Fitting a minibinder to a nucleotide pyrophosphohydrolase

A protein surface that mixes charged groups with aromatic rings poses two chemical problems at once. The rings offer nonpolar area to cover, but any polar group buried along with them loses its water and needs a new partner. The site addressed here, on a nucleotide pyrophosphohydrolase from Betaproteobacteria, was of this kind, and the binder was a helical miniprotein of 94 residues.

Target sequence: MATDELRKSWKRTEAFLLDARAHLSEAAEAISADEIAEFDGYLKHNELELALDALEAAFEKSELESWRVLELMALAAASMRLTDRQDRYDERLTKARGWKYQTVLKDA

Starting binder: PSIEEFLEAIGSKPLLTRYAEKGEEIVKEKAKEKFGGEVPPEIEMRLEEMLMYAKAGNKKAVLSNINVMIEDKSPPFAGIDFEELFKQAYKAVQ

Modelled complex:
Amino acid sequence: MATDELRKSWKRTEAFLLDARAHLSEAAEAISADEIAEFDGYLKHNELELALDALEAAFEKSELESWRVLELMALAAASMRLTDRQDRYDERLTKARGWKYQTVLKDA
Amino acid sequence: PSIEEFLEAIGSKPLLTRYAEKGEEIVKEKAKEKFGGEVPPEIEMRLEEMLMYAKAGNKKAVLSNINVMIEDKSPPFAGIDFEELFKQAYKAVQ
């Protein structure tokens, strides 16, 4: 039986992914249409890690760089307890900002 | 009303850009008051991303970038009421 904590965690992860997804421009959507279709399908079926994979690919293919997107992907990874992946996003964010930063989930 | 509700009420890209520009002005003024005439680079970078998305007409990305400033309780963001400042920006552009 899935707990309320697990369902809350899934909704939190989805919210981060949708927030990051909202940063794609119309031009980026055209370039990354296949990856976005995969993302939508994975989200619909609650395959959150695969949705993050597709979203990352969409941003890389469209060559969009955004500090907020990196933060949101790191938060989604942290929410799924993918600590190695969170660390890789944080390293990219640190390099892009020019100072050290670690993403932190706000839940206690 | 929330920042999200204000953004939903903005009906045009030029108005969204004016809102973001006014918000940047107000935030920079507050930051200069708090930090001795300088705007910390962390705050400047958040404002730059927000304005980029506003010029693109992307309300949801503008909201996301405003919310990160509201929610950040670490220096240099701590102690600045960004929600109030962006509400002031809305009033100023109506």

All the structures and binding effects described here came from computational prediction, and none was measured.

The target presented Asp19, Ala22, His23, Trp67, Arg68, Glu71, Leu72 and Arg97 on helices, and Glu65, Ser66, Trp99 and Tyr101 on loops. From the binder's third helix, Glu42 and Met45 reached Trp99, Arg46 paired with Glu71, and Glu49 and Tyr53 met Ser66 and its surroundings. The binder's Asn58 and fourth helix faced Asp19, Ala22, His23 and Arg68. Each round made substitutions in the best design so far, called the reference, and was judged against it.

In round one, Asn65His was predicted to improve binding. The binder's Asn65, on the fourth helix, had rested against target Arg68, and histidine kept the same partner. No new contact explained the gain, although a flat imidazole ring may offer an arginine a better surface to lie on than a small amide does. The His65 design became the reference.

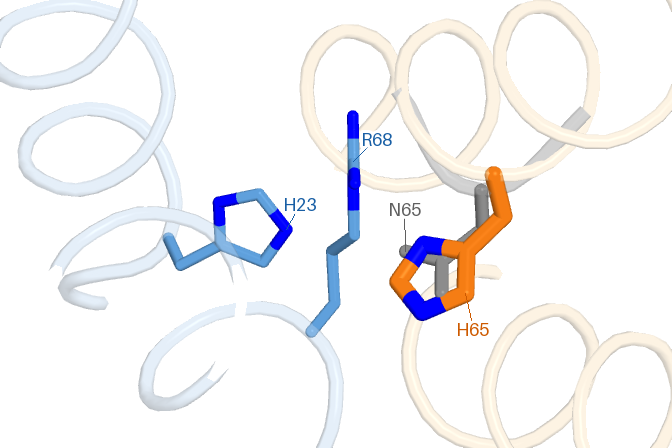
Asn65His beside target His23 and Arg68, with the old side chain in gray, the new one in orange and target residues in blue. Only one of the repeated predictions is pictured each time, with dashes for its possible hydrogen bonds; only those that persist from model to model count as bonds in the text.

Round two combined Glu49Arg and Tyr53Trp on the third helix, and predicted binding was sharply reduced. Glu49 had hydrogen-bonded to target Ser66 and to the backbone of Trp67 and Arg68, while Tyr53 had touched His23 and hydrogen-bonded to Ser66. The variant could not be placed reliably on the target. A carboxylate accepts hydrogen bonds from backbone NH groups and arginine cannot, which suggested one cause, but the larger ring at 53 may also have contributed. Neither substitution was kept.

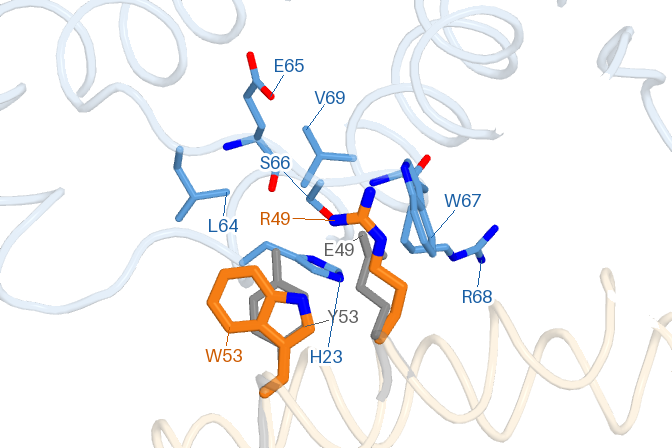
Tyr53Trp and Glu49Arg, overlaid on the earlier pose, near target His23 and Ser66 to Arg68.

Ser2Thr and Phe77His, in round three, were together predicted to improve binding. Both sat in binder loops, and neither position made lasting contact with the target before or after. The contacts therefore offered no explanation, and any effect through the binder's own fold remained conjecture. Both were carried forward.

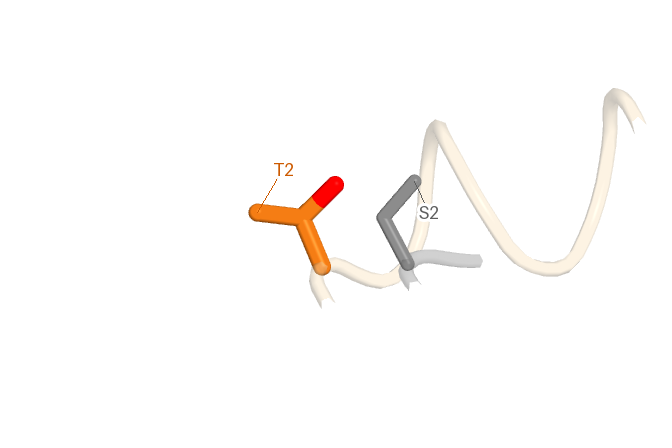
Ser2Thr, with no target residue close enough to be drawn.

With Arg46Val in round four, predicted binding was essentially unchanged. The binder gave up its salt bridge to target Glu71, but valine settled against Trp67, and binder Glu49 gained a hydrogen bond to that tryptophan. Either these gains offset the loss or the salt bridge had been worth little, as is common where water competes for the charges. The reference kept Arg46.

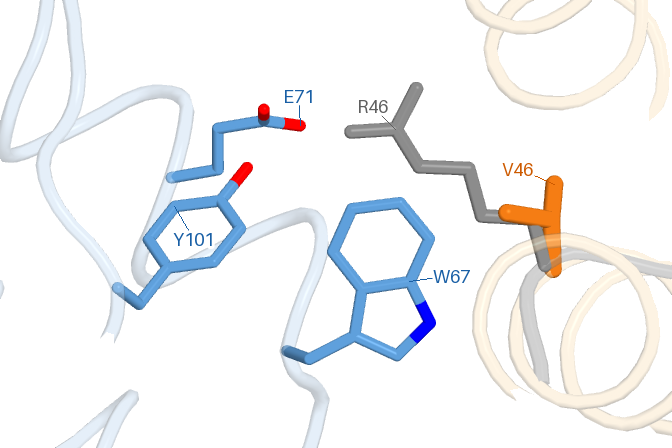
Arg46Val with target Trp67, Glu71 and Tyr101.

Round five paired Arg46Phe with Ser64Arg and was predicted to impair binding severely. The salt bridge to target Glu71 had just proved replaceable, which drew suspicion to the binder's Ser64, whose small hydroxyl had hydrogen-bonded to target Asp19 and Arg68. Arginine there would bring bulk and positive charge up against Arg68. With no dependable model of the complex, however, a poor fit of Phe46 could not be excluded. The pair was dropped.

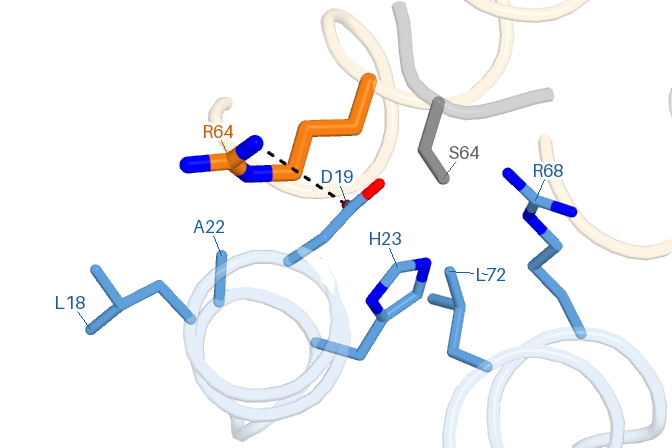
Ser64Arg among target residues including Asp19, His23, Arg68 and Leu72.

Predicted binding was improved in round six by Tyr53Phe and Val68Ala. Without its hydroxyl, binder residue 53 lost the hydrogen bond to target Ser66, yet the ring lay against both Ser66 and His23. The binder's Ala68, on the fourth helix, still touched the target's Arg68, as valine had. Trimming either side chain might have let the helices seat more comfortably, and the credit could not be divided. This design became the reference.

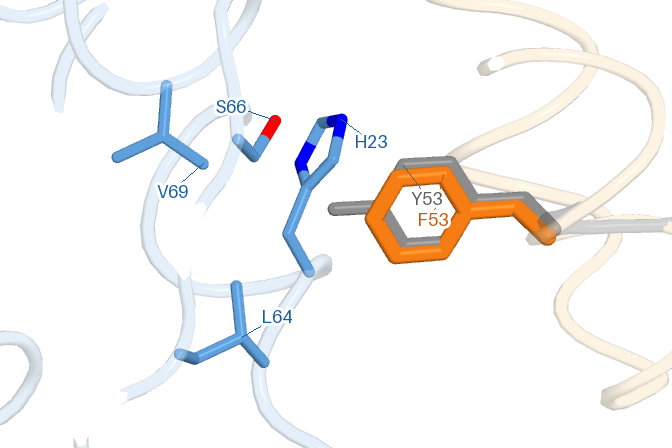
Tyr53Phe with target His23, Leu64, Ser66 and Val69.

Round seven introduced Arg46Leu and Glu49Ala, which were predicted to impair binding greatly. No trustworthy bound arrangement emerged. In the reference, binder Arg46 paired with target Glu71 but also lay near the like charge of Arg68, a mixed benefit. Since valine had been tolerated at 46, the likelier cause was at 49, where alanine could make none of glutamate's hydrogen bonds to the target's Ser66 and adjoining backbone. The reference stood.

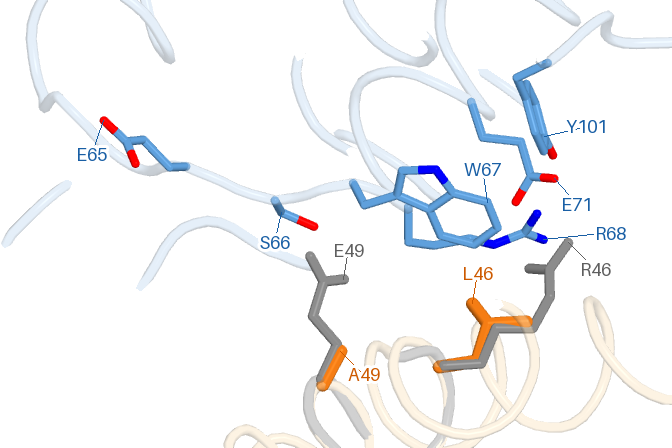
Glu49Ala and Arg46Leu, overlaid on the earlier pose, near target Ser66, Trp67, Arg68 and Glu71.

In round eight, Ala61Val alone strongly reduced predicted binding. Alanine, on the binder's fourth helix, had sat against target His23, and valine touched Ala22 as well. Elsewhere, though, binder Met45 lost contact with Trp99 and binder Phe53 with Ser66. The branched side chain seemed to act as a wedge, gaining a local contact while shifting the third helix out of place. Ala61 was retained.

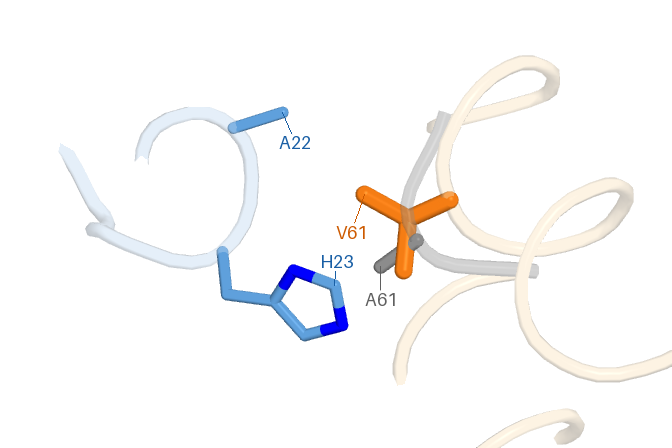
Ala61Val against target Ala22 and His23.

Met45Ser and Phe53Trp followed in round nine and were predicted to impair binding markedly. The binder's long, flexible Met45 had spanned target Trp67, Arg97 and Trp99, whereas serine reached only Trp99. Tryptophan at 53 kept His23 but exchanged Ser66 for target Leu64, and binder Glu49 gained a hydrogen bond to Trp67. Lost nonpolar coverage at 45 and an oversized ring at 53 were both plausible causes, and neither substitution was adopted.

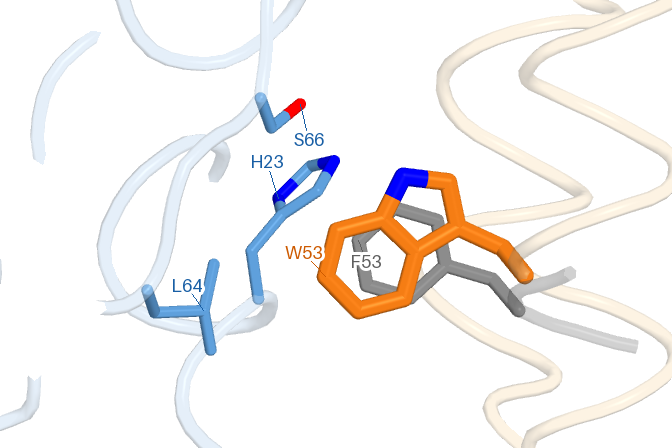
Phe53Trp with target His23, Leu64 and Ser66.

Round ten tried Phe53Leu with Ala61Ser, and predicted binding was much reduced. Both binder positions had leaned on target His23, and the variant's placement was too uncertain to assign new contacts. Leucine lacked the flat face of phenylalanine, and serine put a hydroxyl where a methyl group had fitted, so either could have spoiled the fit. The reference did not change.

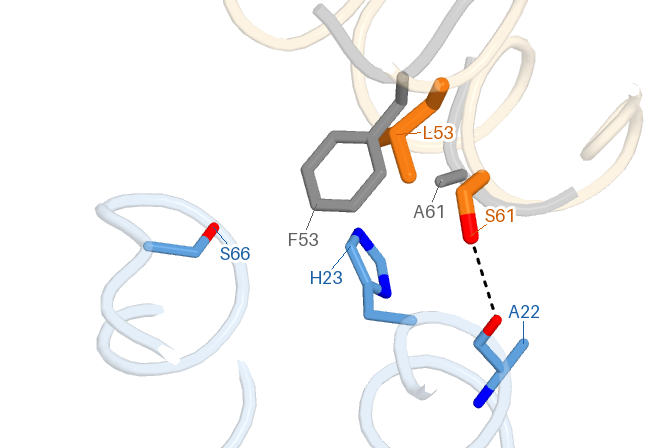
Phe53Leu and Ala61Ser near target Ala22, His23 and Ser66.

Asn58Ser and His65Arg, in round eleven, were predicted to impair binding substantially. Asn58, in the loop before the binder's fourth helix, had hydrogen-bonded to the backbone of target Ala22, and His65 had lain against Arg68. The model no longer settled on a convincing complex. Serine may have been too short to reach the backbone, or the new arginine may have been repelled by the target's. Both were discarded.

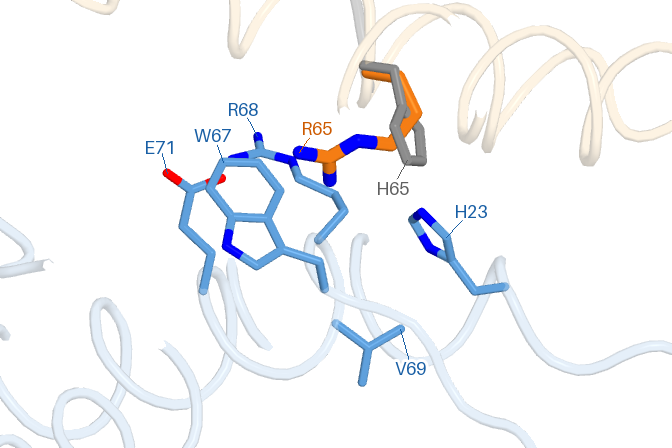
His65Arg, overlaid on the earlier pose, near target His23, Trp67, Arg68 and Glu71.

Round twelve made Glu42Gln and Glu49Arg, with predicted binding heavily reduced. The binding geometry again became uncertain. Glutamine preserved the approximate shape of binder Glu42, which had touched target Trp99, whereas arginine reversed the charge facing the Ser66 to Arg68 stretch. Glu49Arg had now accompanied a large loss with two different partners, making it the stronger suspect. Both glutamates stayed.

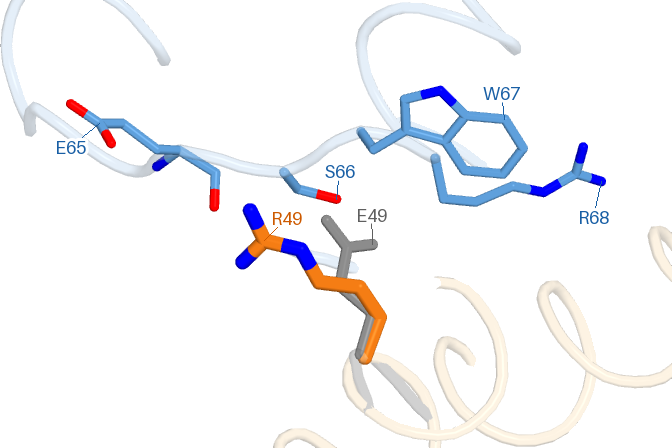
Glu49Arg, overlaid on the earlier pose, beside target Glu65, Ser66, Trp67 and Arg68.

In round thirteen, Ala61His and Ala68Tyr were predicted to impair binding severely. The two binder alanines had lain against target His23 and Arg68, respectively, and with rings in their place no reliable complex was obtained. Crowding was the natural inference, since even valine had been costly at 61, but the effect of Tyr68 by itself remained unknown. The alanines were kept.

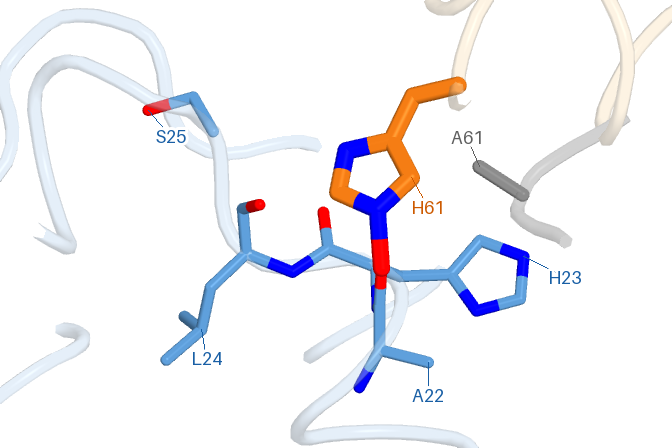
Ala61His with target Ala22, His23, Leu24 and Ser25.

Predicted binding was greatly reduced by round fourteen's Ser64Tyr and Ala68Ser. Here too the binder's position on the target was left unresolved. Tyrosine has a hydroxyl, but holds it much farther from the helix than serine does, so it probably could not reproduce the hydrogen bonds to target Asp19 and Arg68. Serine at binder position 68, next to that same arginine, was a milder change whose share was unclear. Neither was carried forward.

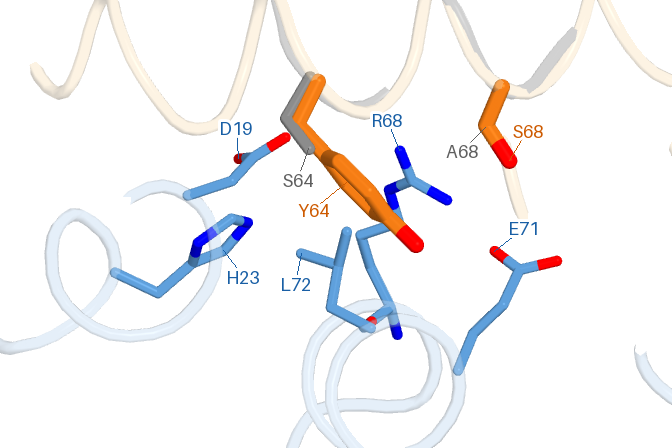
Ser64Tyr and Ala68Ser, overlaid on the earlier pose, near target Asp19, His23, Arg68 and Leu72.

Round fifteen brought Met45Val and Glu49Thr, which were predicted to impair binding sharply. Both put short, branched side chains on the binder's third helix, and the model gave no firm placement. Valine probably lacked the reach to cover target Trp67, Arg97 and Trp99, and threonine had neither the length nor the charge that glutamate brought to Ser66 and the nearby backbone. Such residues also favor helices less. The reference was retained.

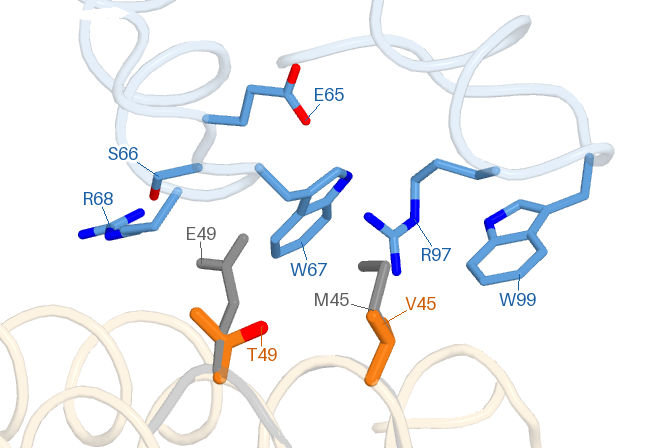
Glu49Thr and Met45Val, overlaid on the earlier pose, near target Ser66, Trp67, Arg68, Arg97 and Trp99.

Pro41Lys and Lys60Arg left predicted binding about the same in round sixteen. Lysine at binder position 41 touched target Trp99 as proline had, and arginine at 60 touched Ala22 as lysine had. These contacts, at opposite edges of the interface, apparently demanded no exact side chain. With no clear gain, the pair was not adopted.

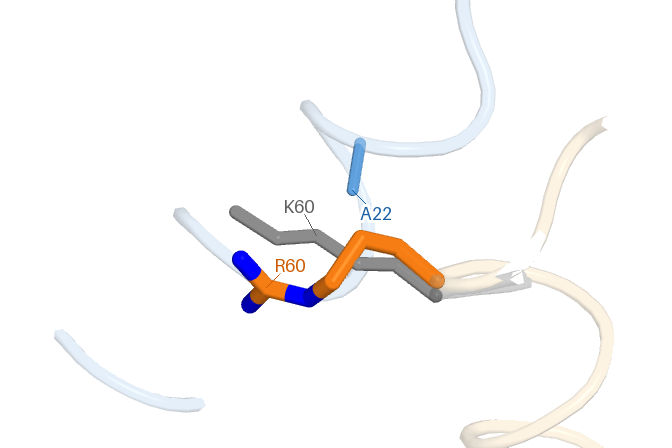
Lys60Arg beside target Ala22.

In round seventeen, Phe53Ile was predicted to impair binding strongly. The binder's phenylalanine had covered target His23 and Ser66, but isoleucine held no consistent contact with the target. A new hydrogen bond from binder Ser64 to His23 did not make up the difference. This single substitution suggested that being hydrophobic was not enough at 53, and that the ring's shape and reach mattered. Phe53 stayed.

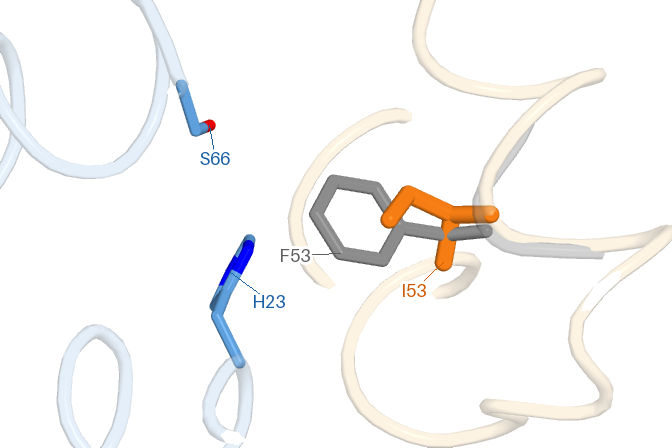
Phe53Ile with target His23 and Ser66.

Round eighteen tested Tyr19Phe, and predicted binding was effectively unchanged. This position, on the binder's second helix, had no sustained contact with the target as either residue, consistent with a hydroxyl that played little part in the interface. The reference kept its tyrosine.

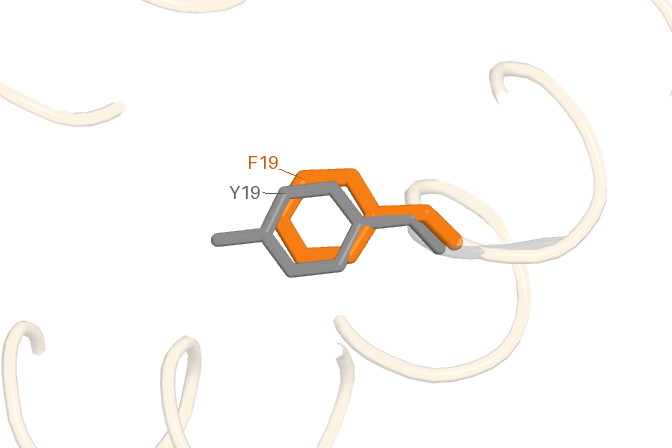
Tyr19Phe, with no target residue close enough to be drawn.

Phe53Tyr and Ala61Val came together in round nineteen, and predicted binding was far reduced. The binder's tyrosine lay against target His23 and hydrogen-bonded to its backbone, but did not keep phenylalanine's contact with Ser66. Valine again touched Ala22 and His23, and binder Met45 again lost Trp99. The resemblance to round eight suggested that valine was sufficient to cause the loss and that the added hydrogen bond could not rescue it. Both substitutions were set aside.

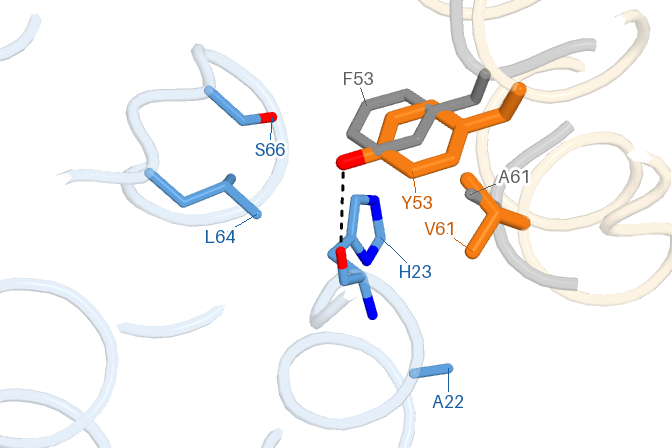
Phe53Tyr and Ala61Val with target Ala22, His23, Leu64 and Ser66.

The best design overall was therefore the reference from round six, carrying Ser2Thr, Tyr53Phe, Asn65His, Val68Ala and Phe77His. Its interface was modelled with confidence, and its predicted binding was greatly improved over the start.

Final binder: PTIEEFLEAIGSKPLLTRYAEKGEEIVKEKAKEKFGGEVPPEIEMRLEEMLMFAKAGNKKAVLSHINAMIEDKSPPHAGIDFEELFKQAYKAVQ

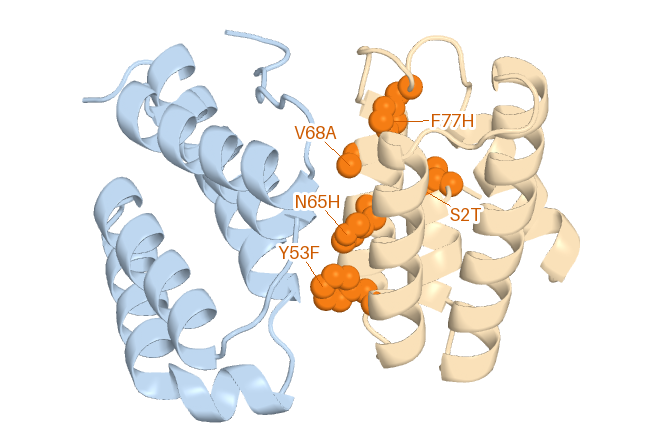
The final complex, with the target in pale blue, the binder in pale orange and side chains that differ from the start as orange spheres.

For this target, the predictions favored a close fit across the binder's third and fourth helices. On the third, they favored a long nonpolar side chain at 45 to cover target Trp67, Arg97 and Trp99, glutamate at 49 to bond with Ser66 and the adjoining backbone, and phenylalanine at 53 against His23 and Ser66. On the fourth, they favored alanine at 61 against His23, serine at 64 between Asp19 and Arg68, and histidine at 65 with a small residue at 68 alongside the target's Arg68. Binder Asn58 added a bond to the backbone of Ala22. The evidence was most direct at 53, 61 and 65, because the other preferences rested on paired substitutions.

Binder positions 41, 46 and 60 allowed some freedom, and even the salt bridge to target Glu71 could be traded away. The predictions argued against extra bulk at 61 or 64, an aliphatic residue at 53, shortening 45 or 49, and placing arginine at 49, 64 or 65, close to the target's own Arg68.